# Editing a minibinder against a chromo domain-containing protein

The target was a eukaryotic chromo domain-containing protein.

Target sequence: MAGAAVENGGEDKRAAEGGMNADESPYSEGDRVMIPLHSLIYEAKIEKSAFDSKNGWKYFVHYMGWNKKYDEWMPYASLKKFDDSVKLTKPRQQGAQQKKRKREVSDEDFENMCKISLPTLMKNKLVEEWDAITRDGKLIDLPKTKEATVGQILAQFEELVESREPWPEICSGLKGYFNKTLKTMLLYPQEREQADKLLKGKTLPSDVYGAEHLVRLFLKLPAILPYTNLNEESLVALVARLQSIVTFIKEQAATLYDEL

Starting binder sequence: MRFRRFFRFFFDDDDDDFNFPRFMRHLLKLFVETFLEYYEYYRRKGKENGESGDEFLEKLEKLFEEFLDLQEDFHKFAFYFYRVLN

The two are predicted to dock like this:
């Protein structure tokens, strides 16, 4: 075996195994690392390290150029050795000095700012679905056709809008939220068994579910968006973009919704 | 086990050494609402089917495990939106 050739090609395998040696931390305080998050790669600095006998080494990282409130513990396997050749994601330089001119706004006013208006068609579908699923024992037929999955809905939307920032990032983030929240927040209990059967392995909810379930996420977002630490301007901009996605789904409802 | 820790964590929500952002607290509130719907449904269906208490608790524990995994990731998703818009 050619152990000398392992530094770059074998690092991912060794990284997964190497983080379990309590006597030798793979990273030191102050080291620069790369952290992949979704489709983006961020530069970070190691602030602290700790060893857990179950999970191996973990590191408290600071994302370079970002507020320290985003500092977090990361497992060894989530880090990559810093590489100058990789395109890194930098924060936008906006709005910091305008914090002091921001008027005091009550939580109720922020919640009103985050209101996402659902068209009557969608509200009616939600009520029909609730009634059919919780009272009549019906289920939405899954998996959705390929063109009607959440992933494809968002991809179709991205083709219709200008492909400049921030649309790809917003759609990717929304898809990520959907994938993480479907089983815990977006399903009626009657739908749980179906989800357990369909979401085995690495199958993502966004490849199985469609508009019916995506709209349920839009119902929950207004209750959490005010508390994201986004400033007022950014929050208004995000809500407007989410509203555009809702409008797209309404316009395509005949092809995106199944009948119960 | 993790179910018990989750409830202790939730009910100590005014603790300053509790490094859980306000966003995550409201997300937990939404999860609790979902959990109560699941609790009632599984309890009722389990009685109809003769399900043991252990089977009932296993279903609730699975839901909590999935939420706890989600909790670790929600900070990243909020951060992702923040980075895009700021």
């Amino acid at each position: 075996m050619a152990g000398a050739a392992v530094e770059n090609g074998g690092e991912d395998k060794r990284a997964a195994e190497g983080g379990m040696n309590a006597d030798e931390s793979p990273y030191s305080e102050g080291d620069r690392v790369m952290i992949p998050l979704h489709s983006l790669i961020y530069e970070a600095k190691i602030e602290k390290s700790a060893f857990d006998s179950k999970n191996g080494w973990k590191y408290f990282v600071h994302y370079m150029g970002w507020n320290k409130k985003y500092d977090e513990w990361m497992p060894y396997a989530s880090l990559k050795k810093f590489d100058d050749s990789v395109k890194l994601t930098k924060p936008r330089q906006q709005g910091a000095q305008q914090k002091k001119r921001k008027r005091e706004v009550s939580d109720e006013d922020f919640e009103n700012m985050c209101k996402i208006s659902l068209p009557t068609l969608m509200k009616n579908k939600l009520v029909e679905e609730w009634d059919a699923i919780t009272r009549d024992g019906k289920l939405i037929d899954l998996p959705k056709t390929k063109e009607a999955t959440v992933g494809q809905i968002l991809a179709q939307f991205e083709e219709l809008v200008e492909s400049r920032e921030p649309w790809p990032e917003i759609c990717s983030g929304l898809k990520g939220y959907f994938n993480k929240t479907l089983k815990t927040m977006l399903l009626y209990p009657q739908e749980r068994e179906q989800a357990d059967k369909l979401l085995k392995g690495k199958t993502l909810p966004s490849d199985v579910y469609g508009a019916e379930h995506l709209v349920r996420l839009f119902l929950k977002l207004p209750a959490i968006l005010p508390y994201t630490n986004l400033n007022e301007e950014s929050l208004v901009a995000l809500v407007a973009r989410l509203q555009s996605i809702v409008t797209f789904i309404k316009e395509q409802a005949a092809t995106l919704y199944d009948e119960l | 086990m993790r179910f018990r820790r989750f409830f202790r964590f939730f009910f100590d929500d005014d603790d300053d050494d509790f490094n859980f952002p306000r966003f995550m607290r409201h997300l937990l509130k939404l999860f609790v609402e979902t959990f109560l719907e699941y609790y009632e449904y599984y309890r009722r269906k389990g009685k109809e089917n003769g399900e043991s208490g252990d089977e009932f608790l296993e279903k609730l524990e699975k839901l909590f495990e999935e939420f706890l995994d989600l909790q670790e990731d929600f900070h990243k998703f909020a951060f992702y939106f923040y980075r895009v818009l700021n």

All structures and binding effects described here were predicted by computation, not measured.

## 1. T34R+D73A+R83K

With T34R+D73A+R83K, predicted binding improved over the starting design, the first reference. In binder helix 2, Thr34 had only grazed the target, whereas the longer Arg34 hydrogen-bonded to the backbone of target Thr184 and Leu187. In helix 3, Ala73 still touched target Lys180 but lacked the aspartate's salt bridge. Lys83 kept the packing against target Tyr42 and Trp66, adding hydrogen bonds to Tyr42 and Tyr63. The pose also shifted, and no single edit could be credited. This variant became the reference.

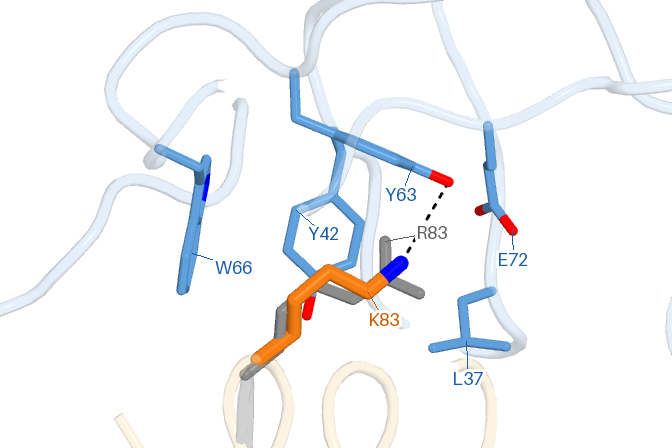
R83K near target Tyr42, Tyr63 and Trp66, with the old side chain gray, the new one orange and target residues blue. Only one of the repeated predictions is pictured each time, with dashes for its possible hydrogen bonds; the description keeps to bonds found in a majority of the models.

## 2. F67S+F74Y+F79V

Carrying F67S+F74Y+F79V, the binder was predicted to interact far more weakly than the reference. These helix 3 phenylalanines had rested on the target: Phe67 on Thr184, Phe74 on Tyr177 and Ile224, and Phe79 on Tyr63, Trp66 and Tyr70. Losing nonpolar surface at 67 and 79 may have contributed, but no reliable pose emerged to show what changed. The edits were discarded.

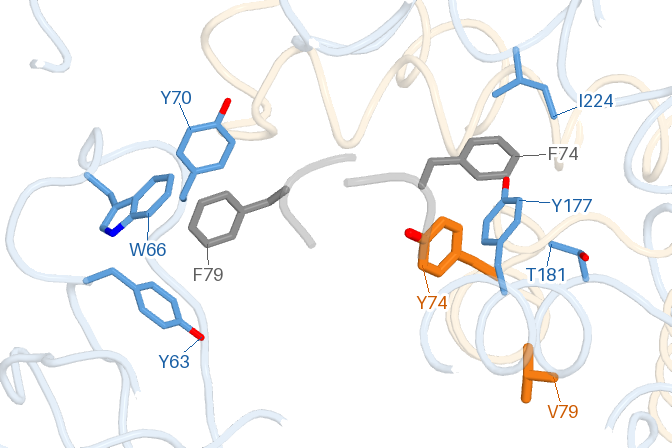
F74Y and F79V laid onto the earlier pose, near target Tyr63, Trp66, Tyr70 and Tyr177.

## 3. F74T

Once F74T was introduced, the modelled interaction strengthened. Binder Phe74 had lain against target Tyr177 and Ile224. Threonine gave up Ile224 but stayed against Tyr177 and hydrogen-bonded to it. Offering both a hydroxyl and a methyl group in little space, it probably suited this tyrosine better than a bulky ring did. The edit was carried forward.

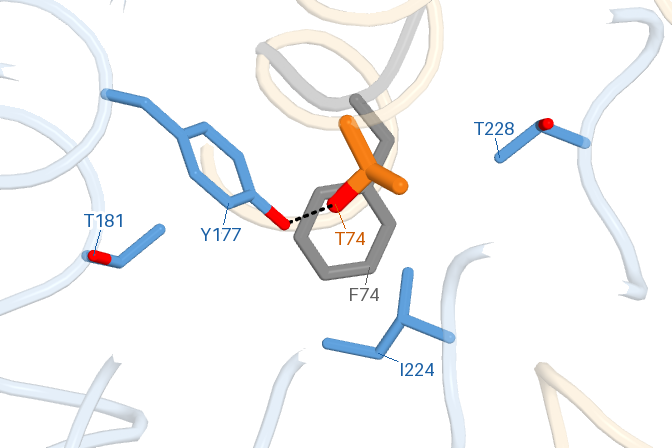
F74T near target Tyr177 and Ile224.

## 4. V84I

V84I left the binder likely on par with the reference in predicted affinity. Near the end of binder helix 3, Val84 had touched target Pro166 and Glu169; isoleucine touched only Glu169. The extra carbon apparently found no useful new surface, and valine was retained.

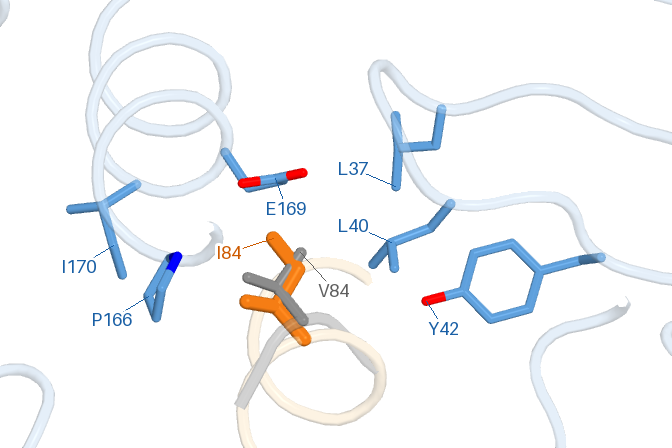
V84I near target Pro166, Glu169 and Ile170.

## 5. F18L+F23Y+K83E+L85V

Under F18L+F23Y+K83E+L85V, computed affinity fell. In the binder's loop, Leu18 lost the phenylalanine's contacts with target Thr228 and Asn229, although Tyr23 in helix 2 added target Tyr70 to its contact with Tyr227. Glu83 made no lasting contact, and the shorter Val85 kept target Ser234 but lost Ala237 and Leu238. The pose shifted, and binder Phe79 left its aromatic partners. Weaker anchoring of the end of helix 3 was a plausible cause, and the set was dropped.

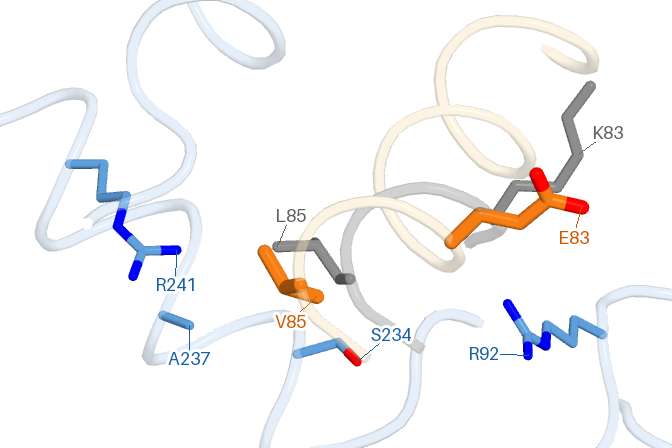
L85V and K83E, with the old binder laid onto the new pose, near target Arg92, Ser234 and Ala237.

## 6. E66A

For E66A, the prediction was weaker binding than the reference. Glu66, in binder helix 3, had formed salt bridges with target Lys183 and Arg192; alanine merely brushed Thr184. New packing elsewhere against target Met185 apparently could not make up for the lost charge pairing. Glutamate stayed.

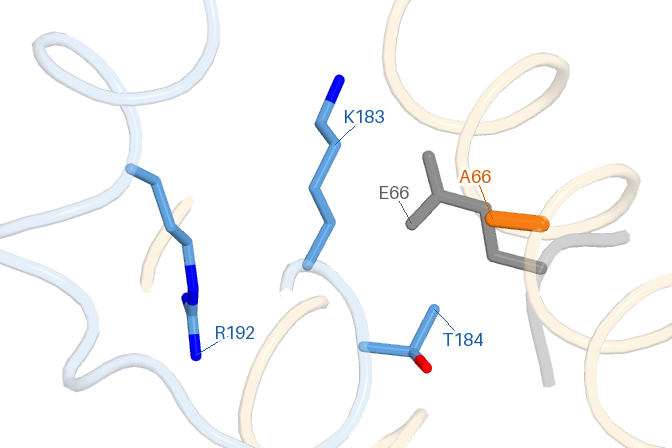
E66A near target Lys183, Thr184 and Arg192.

## 7. D17S

The binder carrying D17S was predicted to match the reference. Asp17, in a binder loop, had only skimmed target Lys100 and Arg101, and serine similarly skimmed Lys102 and Asn229. A charge so loosely engaged probably contributed little. The edit was not kept.

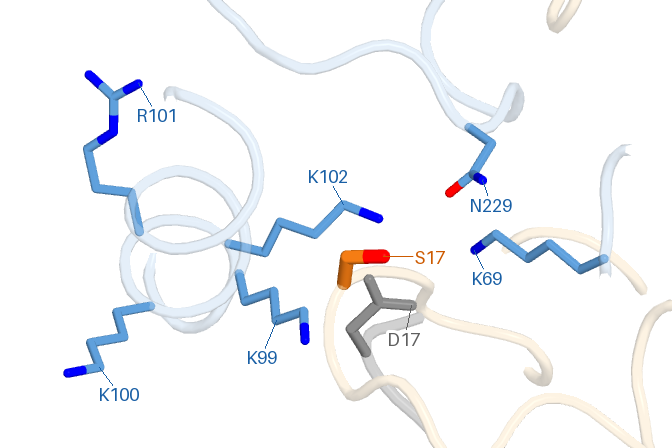
D17S near target Lys100, Arg101, Lys102 and Asn229.

## 8. L27E

Once L27E was introduced, the predicted interaction weakened. Leu27, in binder helix 2, had nestled against target Ile224, whereas glutamate found no stable partner. A carboxylate is costly to strip of water and gains little from an aliphatic neighbor, which likely explained the loss. Leucine was retained.

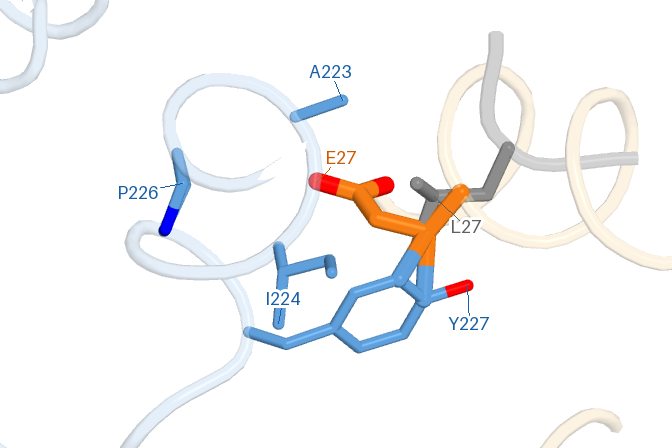
L27E near target Ala223, Ile224 and Tyr227.

## 9. E66N

E66N gave what was likely a poorer binder than the reference, by prediction. Asparagine touched target Thr184 and hydrogen-bonded to Arg192, but could not reproduce glutamate's salt bridges with Lys183 and Arg192. Together with E66A, this suggested that the site wanted negative charge and that polarity alone was insufficient. Glutamate again stayed.

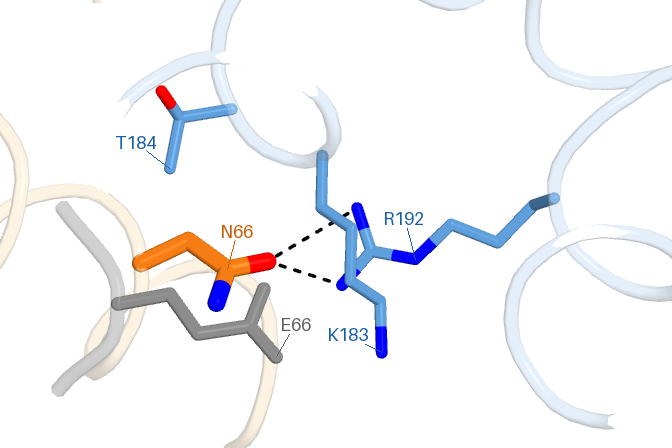
E66N near target Lys183, Thr184 and Arg192.

## 10. A73L

Under A73L, modelled affinity moved downward. Leucine touched target Lys180 just as alanine had, gaining no new partner. Meanwhile, binder Tyr38 lost its hydrogen bonds to the backbone of target Lys183 and Thr184. The added bulk may have disturbed how the binder sat on this target helix, so alanine was kept.

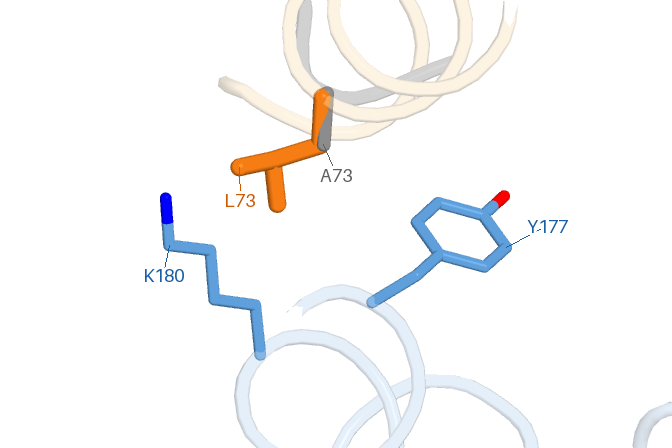
A73L near target Tyr177 and Lys180.

## 11. R22Y+Y80P+V84W

For R22Y+Y80P+V84W, predicted binding was far weaker than the reference. Binder position 22 traded a salt bridge with target Asp107 for a hydrogen bond to Glu111 and contact with Tyr227. Trp84 touched the same target residues as valine. Tyr80 had lain against target Leu37, Glu169 and Gly173 and hydrogen-bonded to the Glu169 backbone, but proline scarcely reached Glu169. Since proline also disrupts helices, it was the leading suspect, though never tested alone. The variant was discarded.

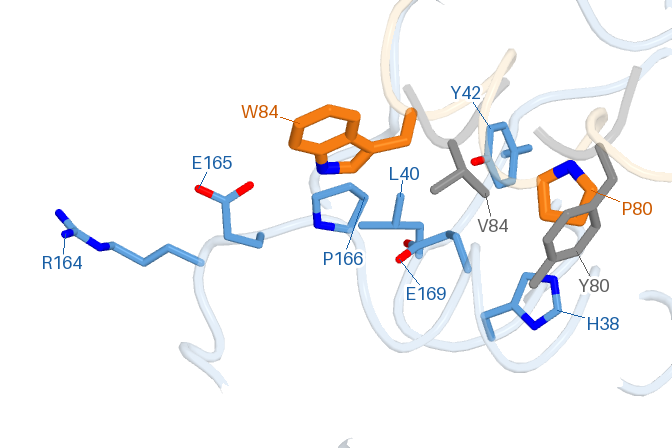
V84W and Y80P near target His38, Pro166 and Glu169.

## 12. F79L

Carrying F79L, the binder formed a modelled interaction about as strong as the reference's. Leucine kept target Tyr70 but lost the phenylalanine's contacts with Tyr63 and Trp66. Gains elsewhere, including a salt bridge from binder Lys83 to target Glu72, may have compensated. A ring thus seemed dispensable here, although Phe79 was retained.

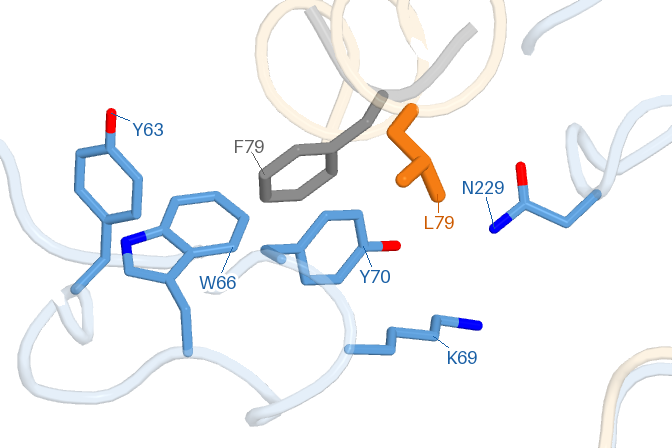
F79L near target Tyr63, Trp66 and Tyr70.

## 13. F18Y+R22G+L70I+T74S

Once F18Y+R22G+L70I+T74S was introduced, the computed interaction weakened sharply. Binder Tyr18 lost target Thr228 and only grazed Asn229, while Gly22 lost the salt bridge to Asp107. Ile70 preserved the packing on target Thr181, Thr184 and Met185, and Ser74 preserved the hydrogen bond to Tyr177. These contacts did not readily explain so large a drop; glycine and the other substitutions, all less helix-friendly or less nonpolar in some respect, could not be separated. None was kept.

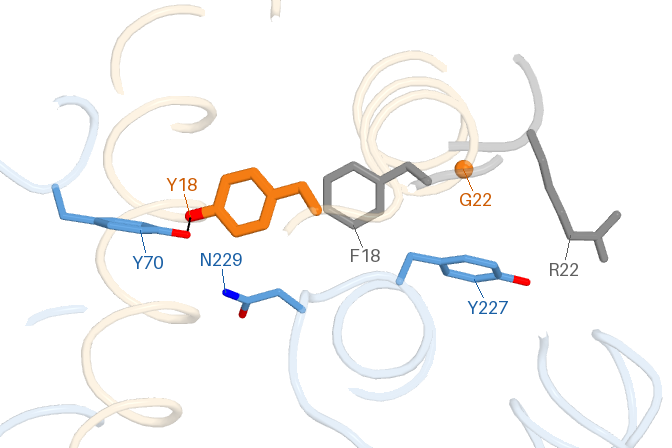
F18Y and R22G, with the old binder laid onto the new pose, near target Tyr70, Tyr227 and Asn229.

## 14. F18Y+Y41H+E66Y

F18Y+Y41H+E66Y was predicted to be a much poorer binder than the reference, and its placement on the target was uncertain. Previously, binder Phe18 had touched target Thr228 and Asn229, and Tyr41 in helix 2 had covered target Pro189 and Gln190. Removing the charge of binder Glu66 probably contributed, as in the single edits there, but its share was unknown. The reference stood.

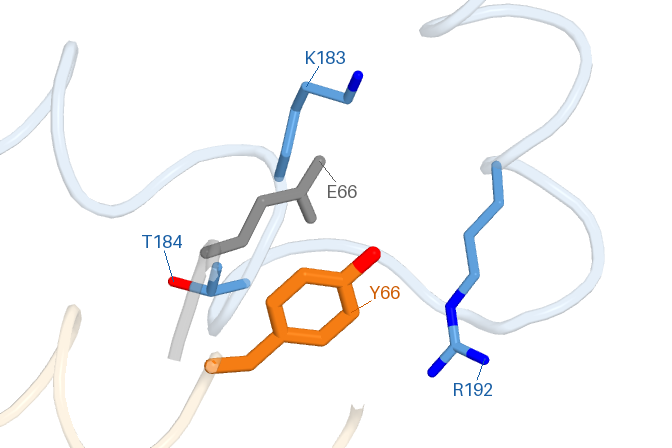
E66Y near target Lys183, Thr184 and Arg192.

## 15. V84L

Under V84L, predicted affinity rose. Like isoleucine, leucine kept target Glu169 and lost Pro166, so its own contacts did not explain the gain. Nearby, binder Tyr82 gained target Tyr70 and Asn229, and binder Leu85 gained target Leu230. Leucine favors helices more than the β-branched valine and isoleucine do, and may have seated the end of helix 3 better. This variant became the reference.

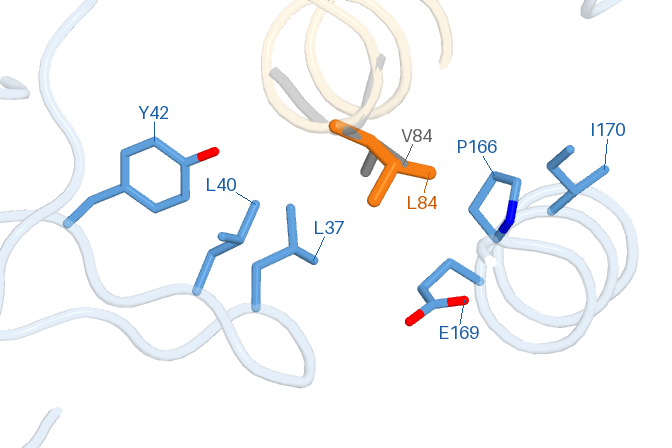
V84L near target Pro166, Glu169 and Ile170.

## 16. R22K+F23L+Y38L+Y42F

For R22K+F23L+Y38L+Y42F, all in binder helix 2, the prediction was improved binding. Lys22 lost the salt bridge to target Asp107, and Leu23 kept only target Phe110 and Pro226. Leu38 kept target Pro189 but gave up the tyrosine's backbone hydrogen bonds, while Phe42 lost the hydrogen bond to target Arg192.

Binder Leu30 gained target Ile224, and binder Glu66 gained a hydrogen bond to target Thr184. The smaller side chains may have let the helices settle better, but the contacts did not clearly account for the result. All four edits were carried forward.

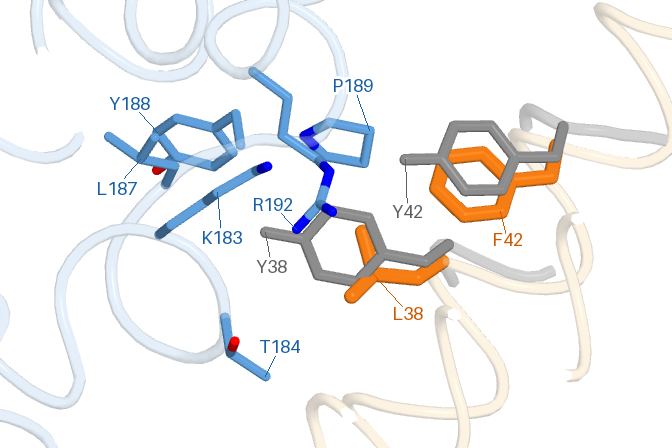
Y38L and Y42F near target Thr184, Pro189 and Arg192.

## 17. Y80F

With Y80F, the binder's predicted interaction matched that of the reference. Phenylalanine kept the packing on target Leu37, Glu169 and Gly173 while losing the hydrogen bonds to His38 and the Glu169 backbone. The ring therefore seemed to matter more than its hydroxyl. The edit was not adopted.

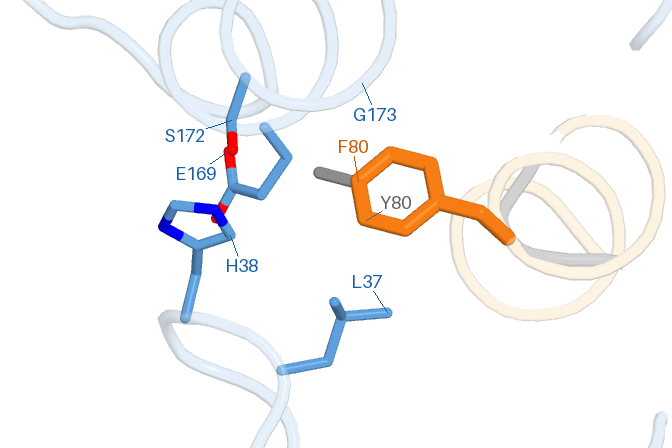
Y80F near target Leu37, His38, Glu169 and Gly173.

## What the target favored

The best design was variant 16, which carried R22K+F23L+T34R+Y38L+Y42F+D73A+F74T+R83K+V84L. It had a confidently modelled interface and was predicted to bind far better than the starting design.

Final binder sequence: MRFRRFFRFFFDDDDDDFNFPKLMRHLLKLFVERFLELYEYFRRKGKENGESGDEFLEKLEKLFEEFLDLQEATHKFAFYFYKLLN

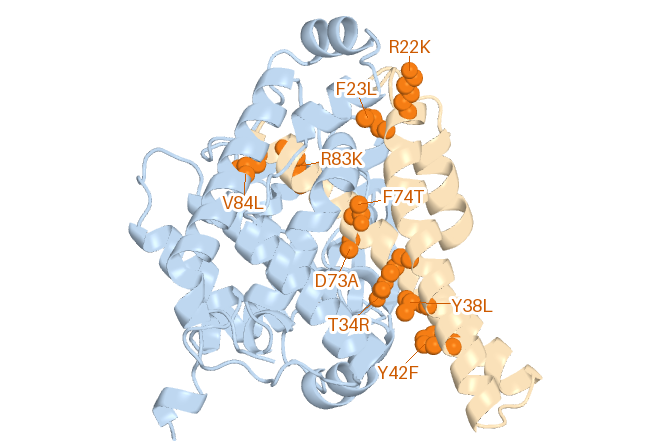
The final complex, with the target pale blue, the binder pale orange and side chains that differ from the start as orange spheres.

Binder helix 3 carried much of the interface. There the predictions favored glutamate at 66, facing target Lys183 and Arg192; a small alanine at 73, against target Lys180; threonine at 74, hydrogen-bonded to target Tyr177; and leucine at 84. Position 79 accepted phenylalanine or leucine, and position 80 either tyrosine or phenylalanine. Binder Phe77, Phe81 and Tyr82 also packed extensively, but were never varied.

In helix 2, the predictions favored a nonpolar residue at 27, near target Ile224 and Tyr227. Arg34, which reached the target backbone, and helix 3's Lys83, beside the target's aromatic residues, were supported only as part of a group, as were the smaller side chains at 22, 23, 38 and 42.

The predictions argued against neutralizing binder position 66, placing an acid at 27 or enlarging 73. Less directly, they disfavored combinations that put proline or glycine into the helices or stripped several hydrophobic anchors at once.